Designing a minibinder against Heterodera putative gland protein G7E05

Target, putative gland protein G7E05 (possibly one domain of it): MYKFLFFPHFCILIKAISGLHCWNSNMILLSEMPEKGSVTVHQCPSGHQCVTANCWLGVGNYIVQKCVPDQPGARNYCKDFNNICQMGFFGMPIHCSSCKGDLCNEARN

Starting binder: MKKKKKKKKKKKLLKKIKKLKKILARFEEYERTLGPNSPNADELKEIRKQVIKKLDKLERMLRQ

Computed backbone of the complex, before any changes:
């Protein structure tokens, strides 16, 4: 009885204090290399959501996962990311999308 | 056998370094065309830092 009541109450308090969590990365992963990326977890400010973005550079991928402002901010981020990929790197945009679930922004090909 | 395999790895590493240097040069030119008042200036600066960081790491690996 006590553990059951305490557990649900504790979970409710944690949600009220903490915001959305996103994977956080900003990295270049070269093709055919044993190197692995480093990903952390960030708690987002209020009014933010997660993004996952991937640009093919020819020699590897440029990958970003992070908190971004809610719409239109998330849409604007993806437009900017894809433009930077094409115009800054002369790369190929692979993916950019946003989502509103905890840790929803897994890296995507 | 051992020396041939190490030499092949260094050639692949040098090729990646050359390609990344070309990418960095293109990106720096893109930054210049936008100027410092671009709404993306901070993100572009961070991206350039990531490319440089990767190049530095590869060049250290080449020296081993």
């Amino acid at each position: 009885m006590y553990k059951f009541l305490f557990f649900p109450h504790f979970c409710i308090l944690i949600k009220a204090i903490s915001g959305l969590h996103c994977w956080n990365s900003n990295m270049i992963l070269l093709s055919e290399m044993p190197e692995k990326g480093s990903v952390t977890v960030h708690q987002c400010p209020s009014g933010h959501q997660c993004v996952t973005a991937n640009c093919w550079l020819g020699v590897g991928n440029y990958i970003v996962q992070k908190c971004v402002p809610d719409q239109p901010g998330a849409r604007n981020y993806c437009k900017d990311f894809n433009n930077i990929c094409q115009m800054g790197f002369f790369g190929m945009p692979i993916h950019c999308s946003s989502c509103k679930g905890d840790l929803c922004n897994e890296a995507r090909n | 056998m051992k020396k041939k395999k190490k030499k092949k790895k260094k050639k692949k590493l040098l090729k990646k370094i050359k390609k990344l240097k070309k990418i960095l040069a293109r990106f720096e030119e893109y930054e210049r065309t936008l100027g410092p008042n671009s709404p993306n200036a901070d993100e572009l600066k961070e991206i350039r830092k990531q490319v440089i960081k990767k190049l530095d790491k590869l060049e250290r690996m080449l020296r081993q």

Every structure and binding effect described here is a computed prediction, not a measurement.

1. What do E43->D, E46->R, Q50->R and V51->M do in the binder's second helix? Prediction: The variant comes out behind the starting design. The shorter D43 keeps the salt bridge to target K66 but no longer hydrogen-bonds to or rests against target Y77. R46 only grazes target N26, D43 and R50 bond to that residue's backbone, and M51 keeps valine's partners. Losing Y77 may matter, but no swap is isolated. The start remains the working design.

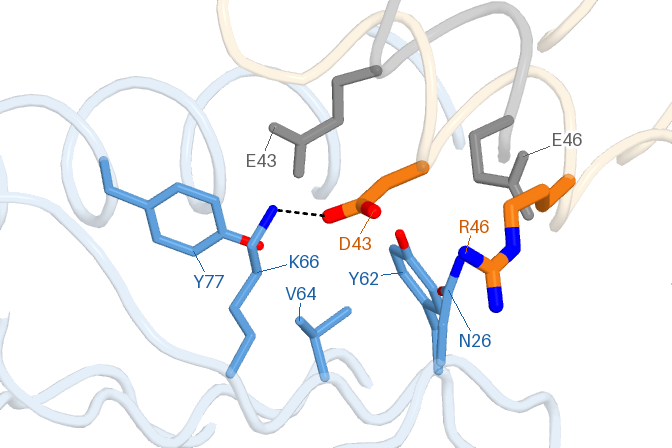
E43->D and E46->R near target N26, K66 and Y77, with old side chains gray, new ones orange and target residues blue. Dashes in these pictures mark polar contacts in a single prediction; the text goes by what most predictions agree on, which may be fewer bonds.

2. How does the binder fare with Q50->A alone? Prediction: Predicted binding is improved. Alanine still touches target N26, while binder E46 gains a backbone hydrogen bond to it. On the first helix, binder R26 now bonds to the backbone of target M87 and reaches target F89. A smaller side chain plausibly lets the binder settle more snugly. This variant becomes the working design.

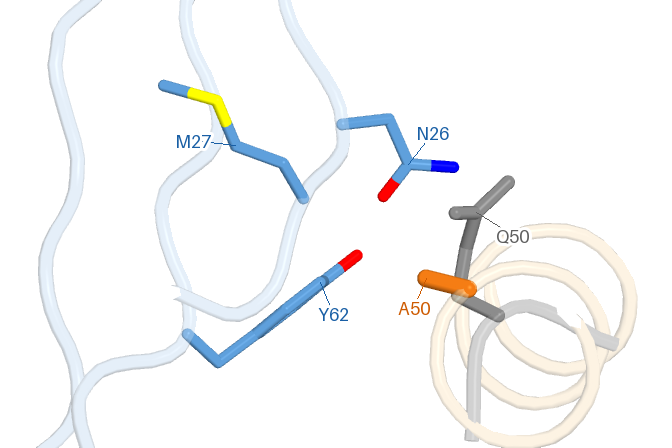
Q50->A beside target N26, M27 and Y62.

3. What follows from R26->K in the binder's first helix? Prediction: Predicted binding is essentially unchanged. Lysine stays against target F90 but gives up arginine's contact with target F89 and its hydrogen bond to the M87 backbone. Those contacts therefore appear dispensable, and probably do not explain the previous gain. The swap is not carried forward.

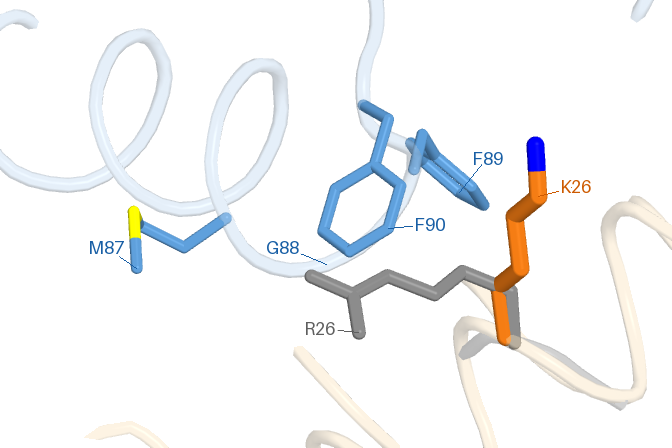
R26->K beside target M87, G88, F89 and F90.

4. Suppose the binder's first helix takes K19->I, L20->A, I23->L and R26->F. What happens? Prediction: The variant falls far behind, and the model cannot place it reliably on the target. In the working design, K19 and L20 lie by target V59, I23 meets target F89, and R26 meets F89 and F90. All the replacements are nonpolar, so suiting this greasy patch evidently takes more than hydrophobicity. With no trustworthy new contacts, the cause stays open.

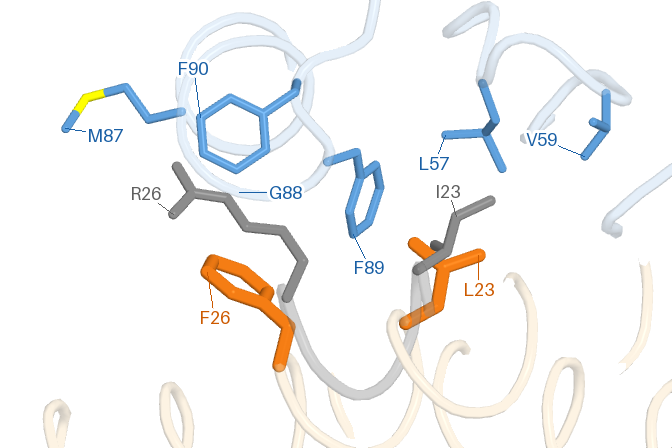
R26->F and I23->L near target L57, V59, F89 and F90.

5. What is the effect of K16->S, K54->Q, K57->I and L58->K on the binder? Prediction: Predicted binding is greatly reduced. S16 only brushes target L30 and M33 and loses the hydrogen bond to the S31 backbone. Q54 loses its hold on the target I28 backbone and on L30. Salt bridges from binder positions 54 and 57 to target E35 disappear. K58 forms a replacement, but brings charge beside L30 and lets go of M33. The combined loss of nonpolar cover and backbone bonds probably outweighs the new bridge.

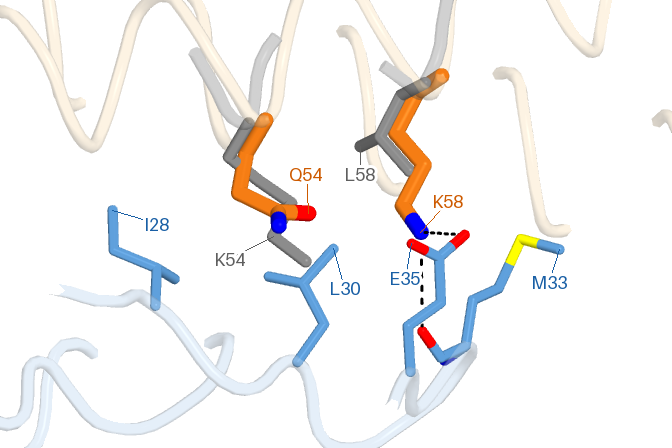
K54->Q and L58->K among target I28, L30, M33 and E35.

6. Where do R26->W, F27->W, I47->F and V51->Y leave the binder? Prediction: They leave it far behind, without a dependable modelled placement. In the working design, all four binder positions touch target F89, with I47 also against target Y62 and I84, and V51 against target I28. Larger rings could crowd this shared pocket, though no new contacts are available to confirm it.

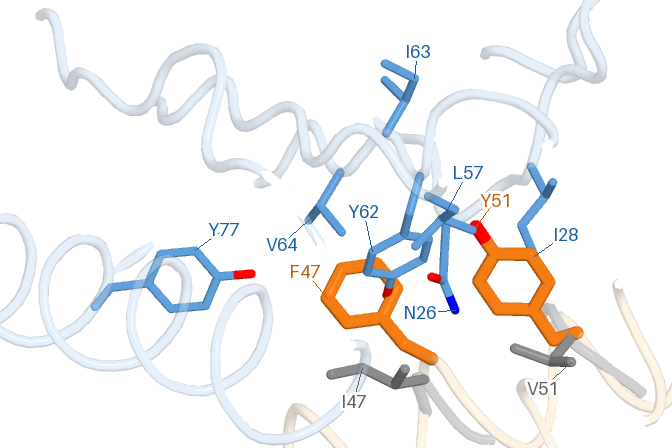
I47->F and V51->Y, laid onto the working design's pose, near target I28, L57, Y62 and V64.

7. What does K19->A do in the binder's first helix? Prediction: Predicted binding stays about level. Alanine still meets target V59, suggesting that lysine's long, charged tip adds little. Elsewhere, new nonpolar contacts with target I28, L57 and Y62 accompany the loss of binder K16's hold on target S31 and M33 and of the bridge from binder K54 to target E35. The working design stays as it is.

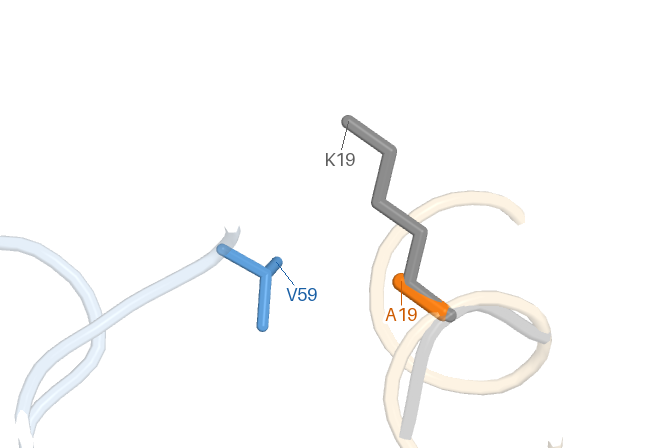
K19->A beside target V59.

8. How does I23->H change the binder's prospects? Prediction: The variant comes out behind. Isoleucine lies against target F89. Histidine keeps that contact, adds target L57 and hydrogen-bonds to the backbones of both. The longer contact list does not explain the loss. One inference is that burying a polar ring among these nonpolar side chains costs more than the bonds repay.

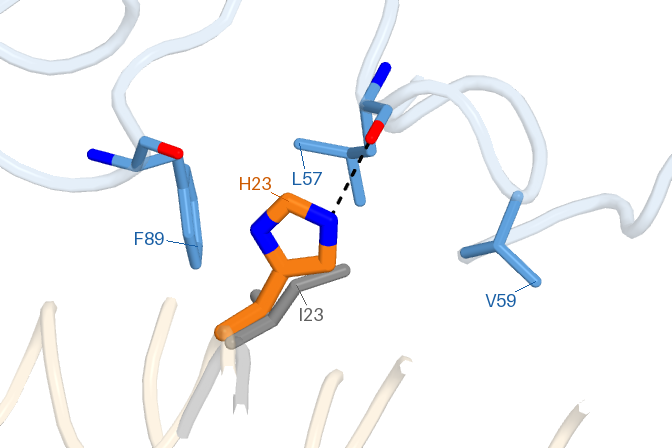
I23->H beside target L57, V59 and F89.

9. What comes of giving the binder K16->L, R26->K, Y30->V and K54->W? Prediction: There is a large drop in predicted binding. L16 leaves target L30, S31 and M33 for the acidic E32. V30 retains only target G88, where tyrosine also covered I84 and M87. W54 keeps the bond to the target I28 backbone and spreads onto M33, but cannot form a salt bridge with E35. R26->K was neutral alone, so suspicion falls on the other three swaps.

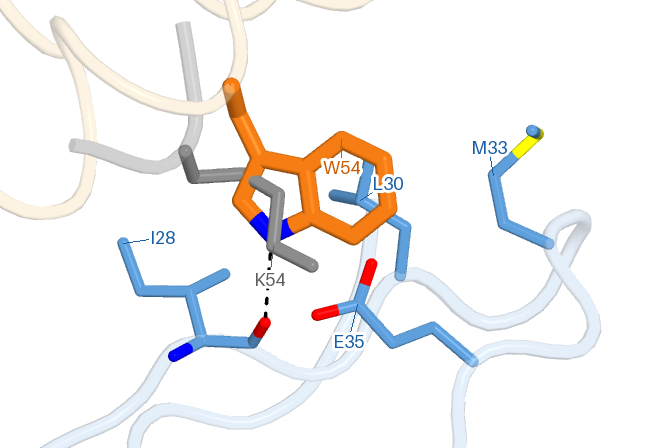
K54->W among target I28, L30, M33 and E35.

10. What if the binder carries I23->V, F27->Y, N40->D and L44->M? Prediction: Predicted binding is reduced. In the binder's loop, D40 puts a negative charge near target D80, where asparagine was neutral. V23 and Y27 both still touch target F89, and M44 keeps leucine's contact with target I84, but binder V51 loses F89. Charge repulsion and looser packing are both plausible causes, and this variant cannot separate them.

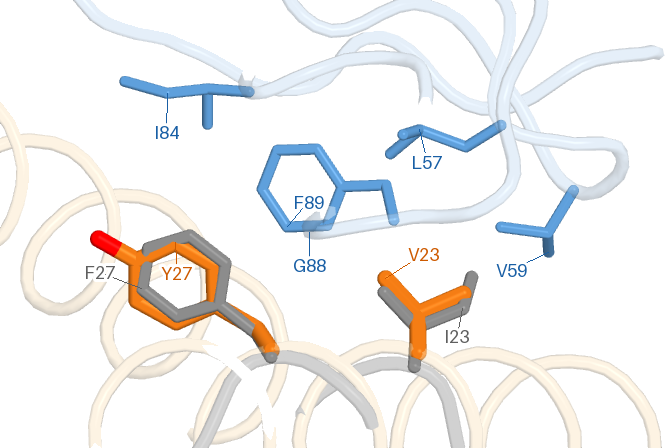
F27->Y and I23->V near target L57, I84, G88 and F89.

11. How does the binder respond to L20->I, I23->V, R26->K and N40->K? Prediction: This variant trails the working design. I20 gains firmer contact with target L30 and V59, and K40 trades target D80 for I84 and a hydrogen bond to N83. However, V23 moves from target F89 to L57, K26 only skims F89, and binder V51 loses it too. Uncovering that aromatic ring may be the cost, though no single swap can be blamed.

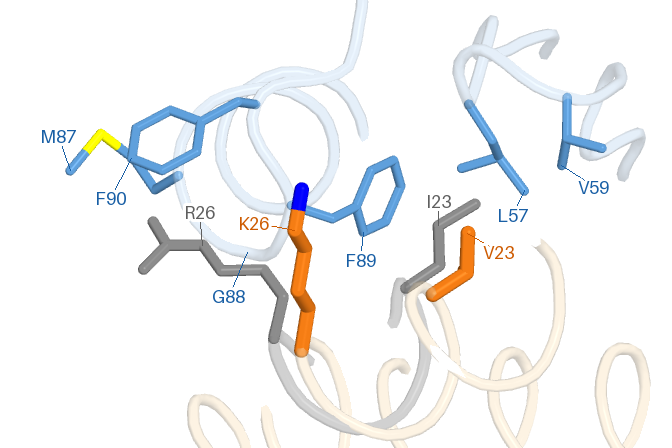
R26->K and I23->V near target L57, G88, F89 and F90.

12. What does I23->D do to the binder on its own? Prediction: Predicted binding falls sharply. Where isoleucine sat against target F89, aspartate makes only glancing contact with it and with target L57. A short, charged side chain probably both underfills this nonpolar site and pays heavily for being shielded from water, which would fit a larger loss than with histidine.

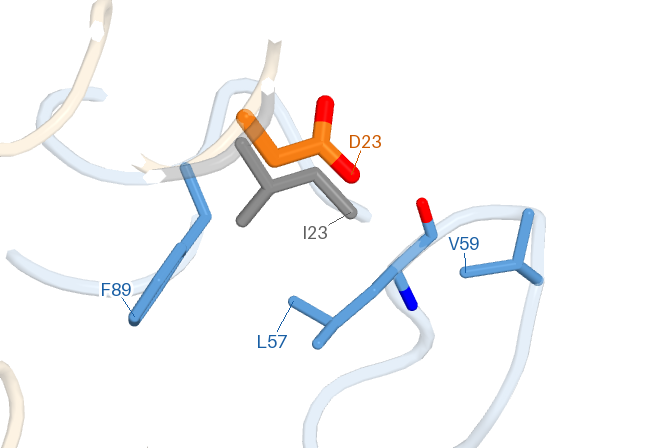
I23->D beside target L57, V59 and F89.

13. What is the result of E43->A in the binder's second helix? Prediction: The variant finishes behind. Glutamate forms a salt bridge with target K66 and both hydrogen-bonds to and leans on target Y77. Alanine gives all this up for a faint touch on target I84. Together with the D43 variant, which kept K66 but lost Y77, this suggests that the position needs the reach to engage Y77.

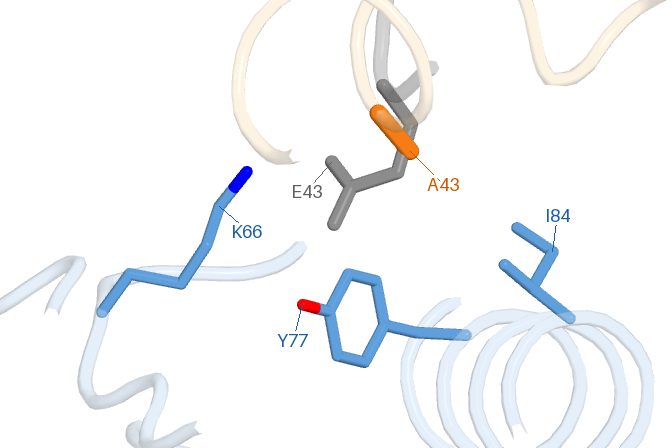
E43->A near target K66, Y77 and I84.

14. What happens when the binder combines K19->A, R26->K, E43->Q and I47->A? Prediction: The variant comes out ahead. Q43 hydrogen-bonds to the backbone of target Y77 and lies against Y77, D80 and I84. Binder E46 takes over the salt bridge to target K66 and also bonds to Y77. A47 releases target I84 but keeps Y62 and F89, while A19 brushes V59 and K26 rests on F90. The first two swaps were each neutral alone, which points to Q43, A47 or their combination. Perhaps the smaller residue makes room for the rearranged polar network, and neutral glutamine suits the neighborhood of D80. All four swaps enter the working design.

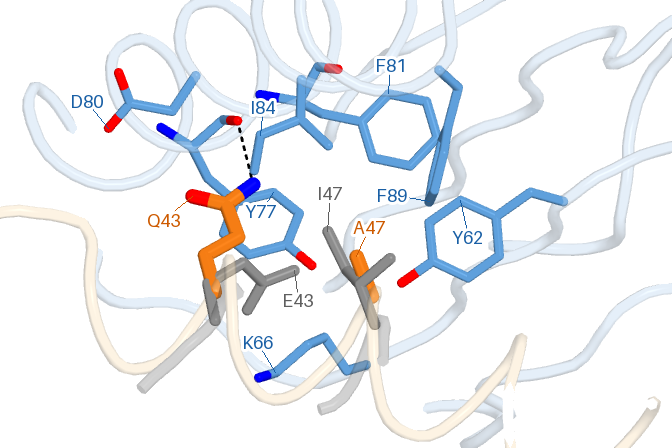
E43->Q and I47->A among target Y62, K66, Y77, D80, I84 and F89.

15. How do L13->F, L20->A, Y30->F and V51->E affect this updated binder? Prediction: Predicted binding is much reduced, and the binder shifts on the target. E51 brings a negative charge against target I28 and L30 and close to E35, abandoning F89. A20 loses target V59, F30 trades target M87 for F90, and binder I23 also slips off F89. F13 gains target M33 and P34, apparently too little compensation. The misplaced charge is a reasonable suspect, but it is not tested alone.

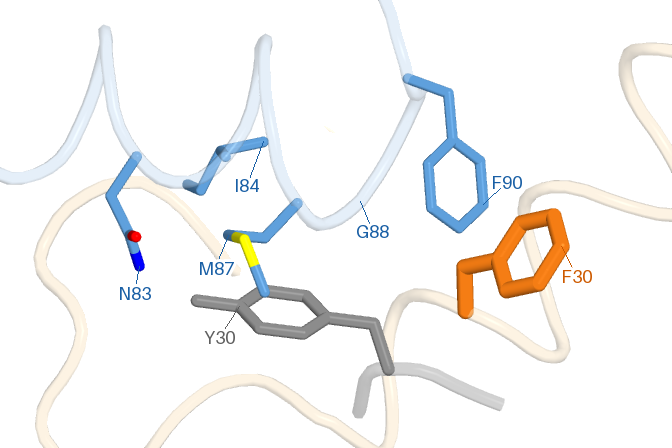
Y30->F near target N83, I84, M87, G88 and F90.

16. What does the binder make of I23->Y? Prediction: The variant lands behind the working design. Tyrosine keeps target F89, adds L57 and V59, and hydrogen-bonds to the L57 backbone. Across the interface, however, binder E46 loses its packing against target N26 and its bond to Y77. The bulky ring may nudge the binder out of its best seating. As with histidine, extra local contacts bring no predicted benefit.

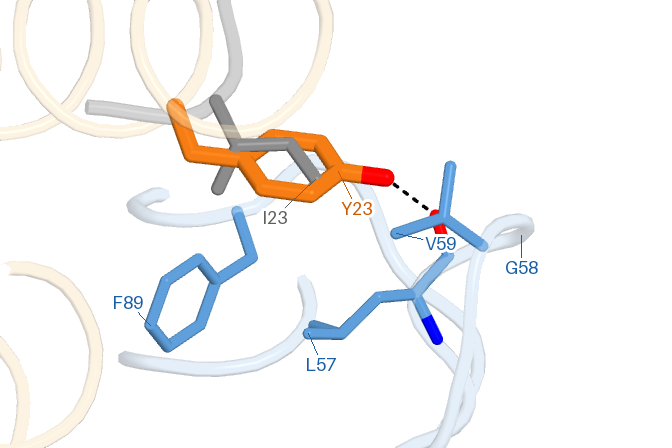
I23->Y beside target L57, G58, V59 and F89.

The best design overall is variant 14, which carries K19->A, R26->K, E43->Q, I47->A and Q50->A. It comes out far ahead of the start in the prediction, with a confidently modelled interface.

Final binder: MKKKKKKKKKKKLLKKIKALKKILAKFEEYERTLGPNSPNADQLKEARKAVIKKLDKLERMLRQ

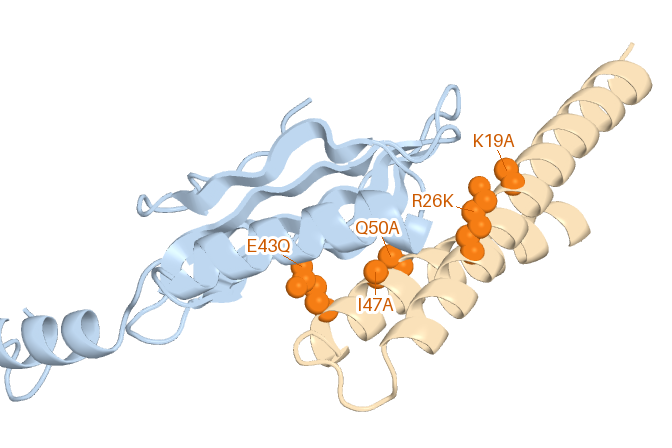
The whole final complex, with the target pale blue, the binder pale orange and side chains that differ from the start as orange spheres.

The predictions favor a close, nonpolar fit around target F89, supplied by binder I23, F27, A47 and V51. Position 23 has the most direct evidence, with isoleucine ahead of histidine, tyrosine and especially aspartate. Alanine is favored at binder position 50, against target N26 and Y62, and works at 47 alongside Q43. Binder Y30 and L44 extend the nonpolar cover over target M87, G88 and I84.

On one flank, the predictions favor a polar side chain at binder position 43 long enough to reach target Y77, with binder E46 pairing with target K66. On the other, they favor retaining binder K16 and K54, which bond to the target backbone, and L58 and M61, which cover target M33, although the evidence here comes from grouped swaps. Binder position 19 tolerates lysine or alanine, and 26 arginine or lysine.

The predictions argue against charge at binder position 23 and against trimming position 43 to alanine. More tentatively, they disfavor several larger rings at once around target F89, and acidic side chains at binder position 40 near target D80 or position 51 near target E35.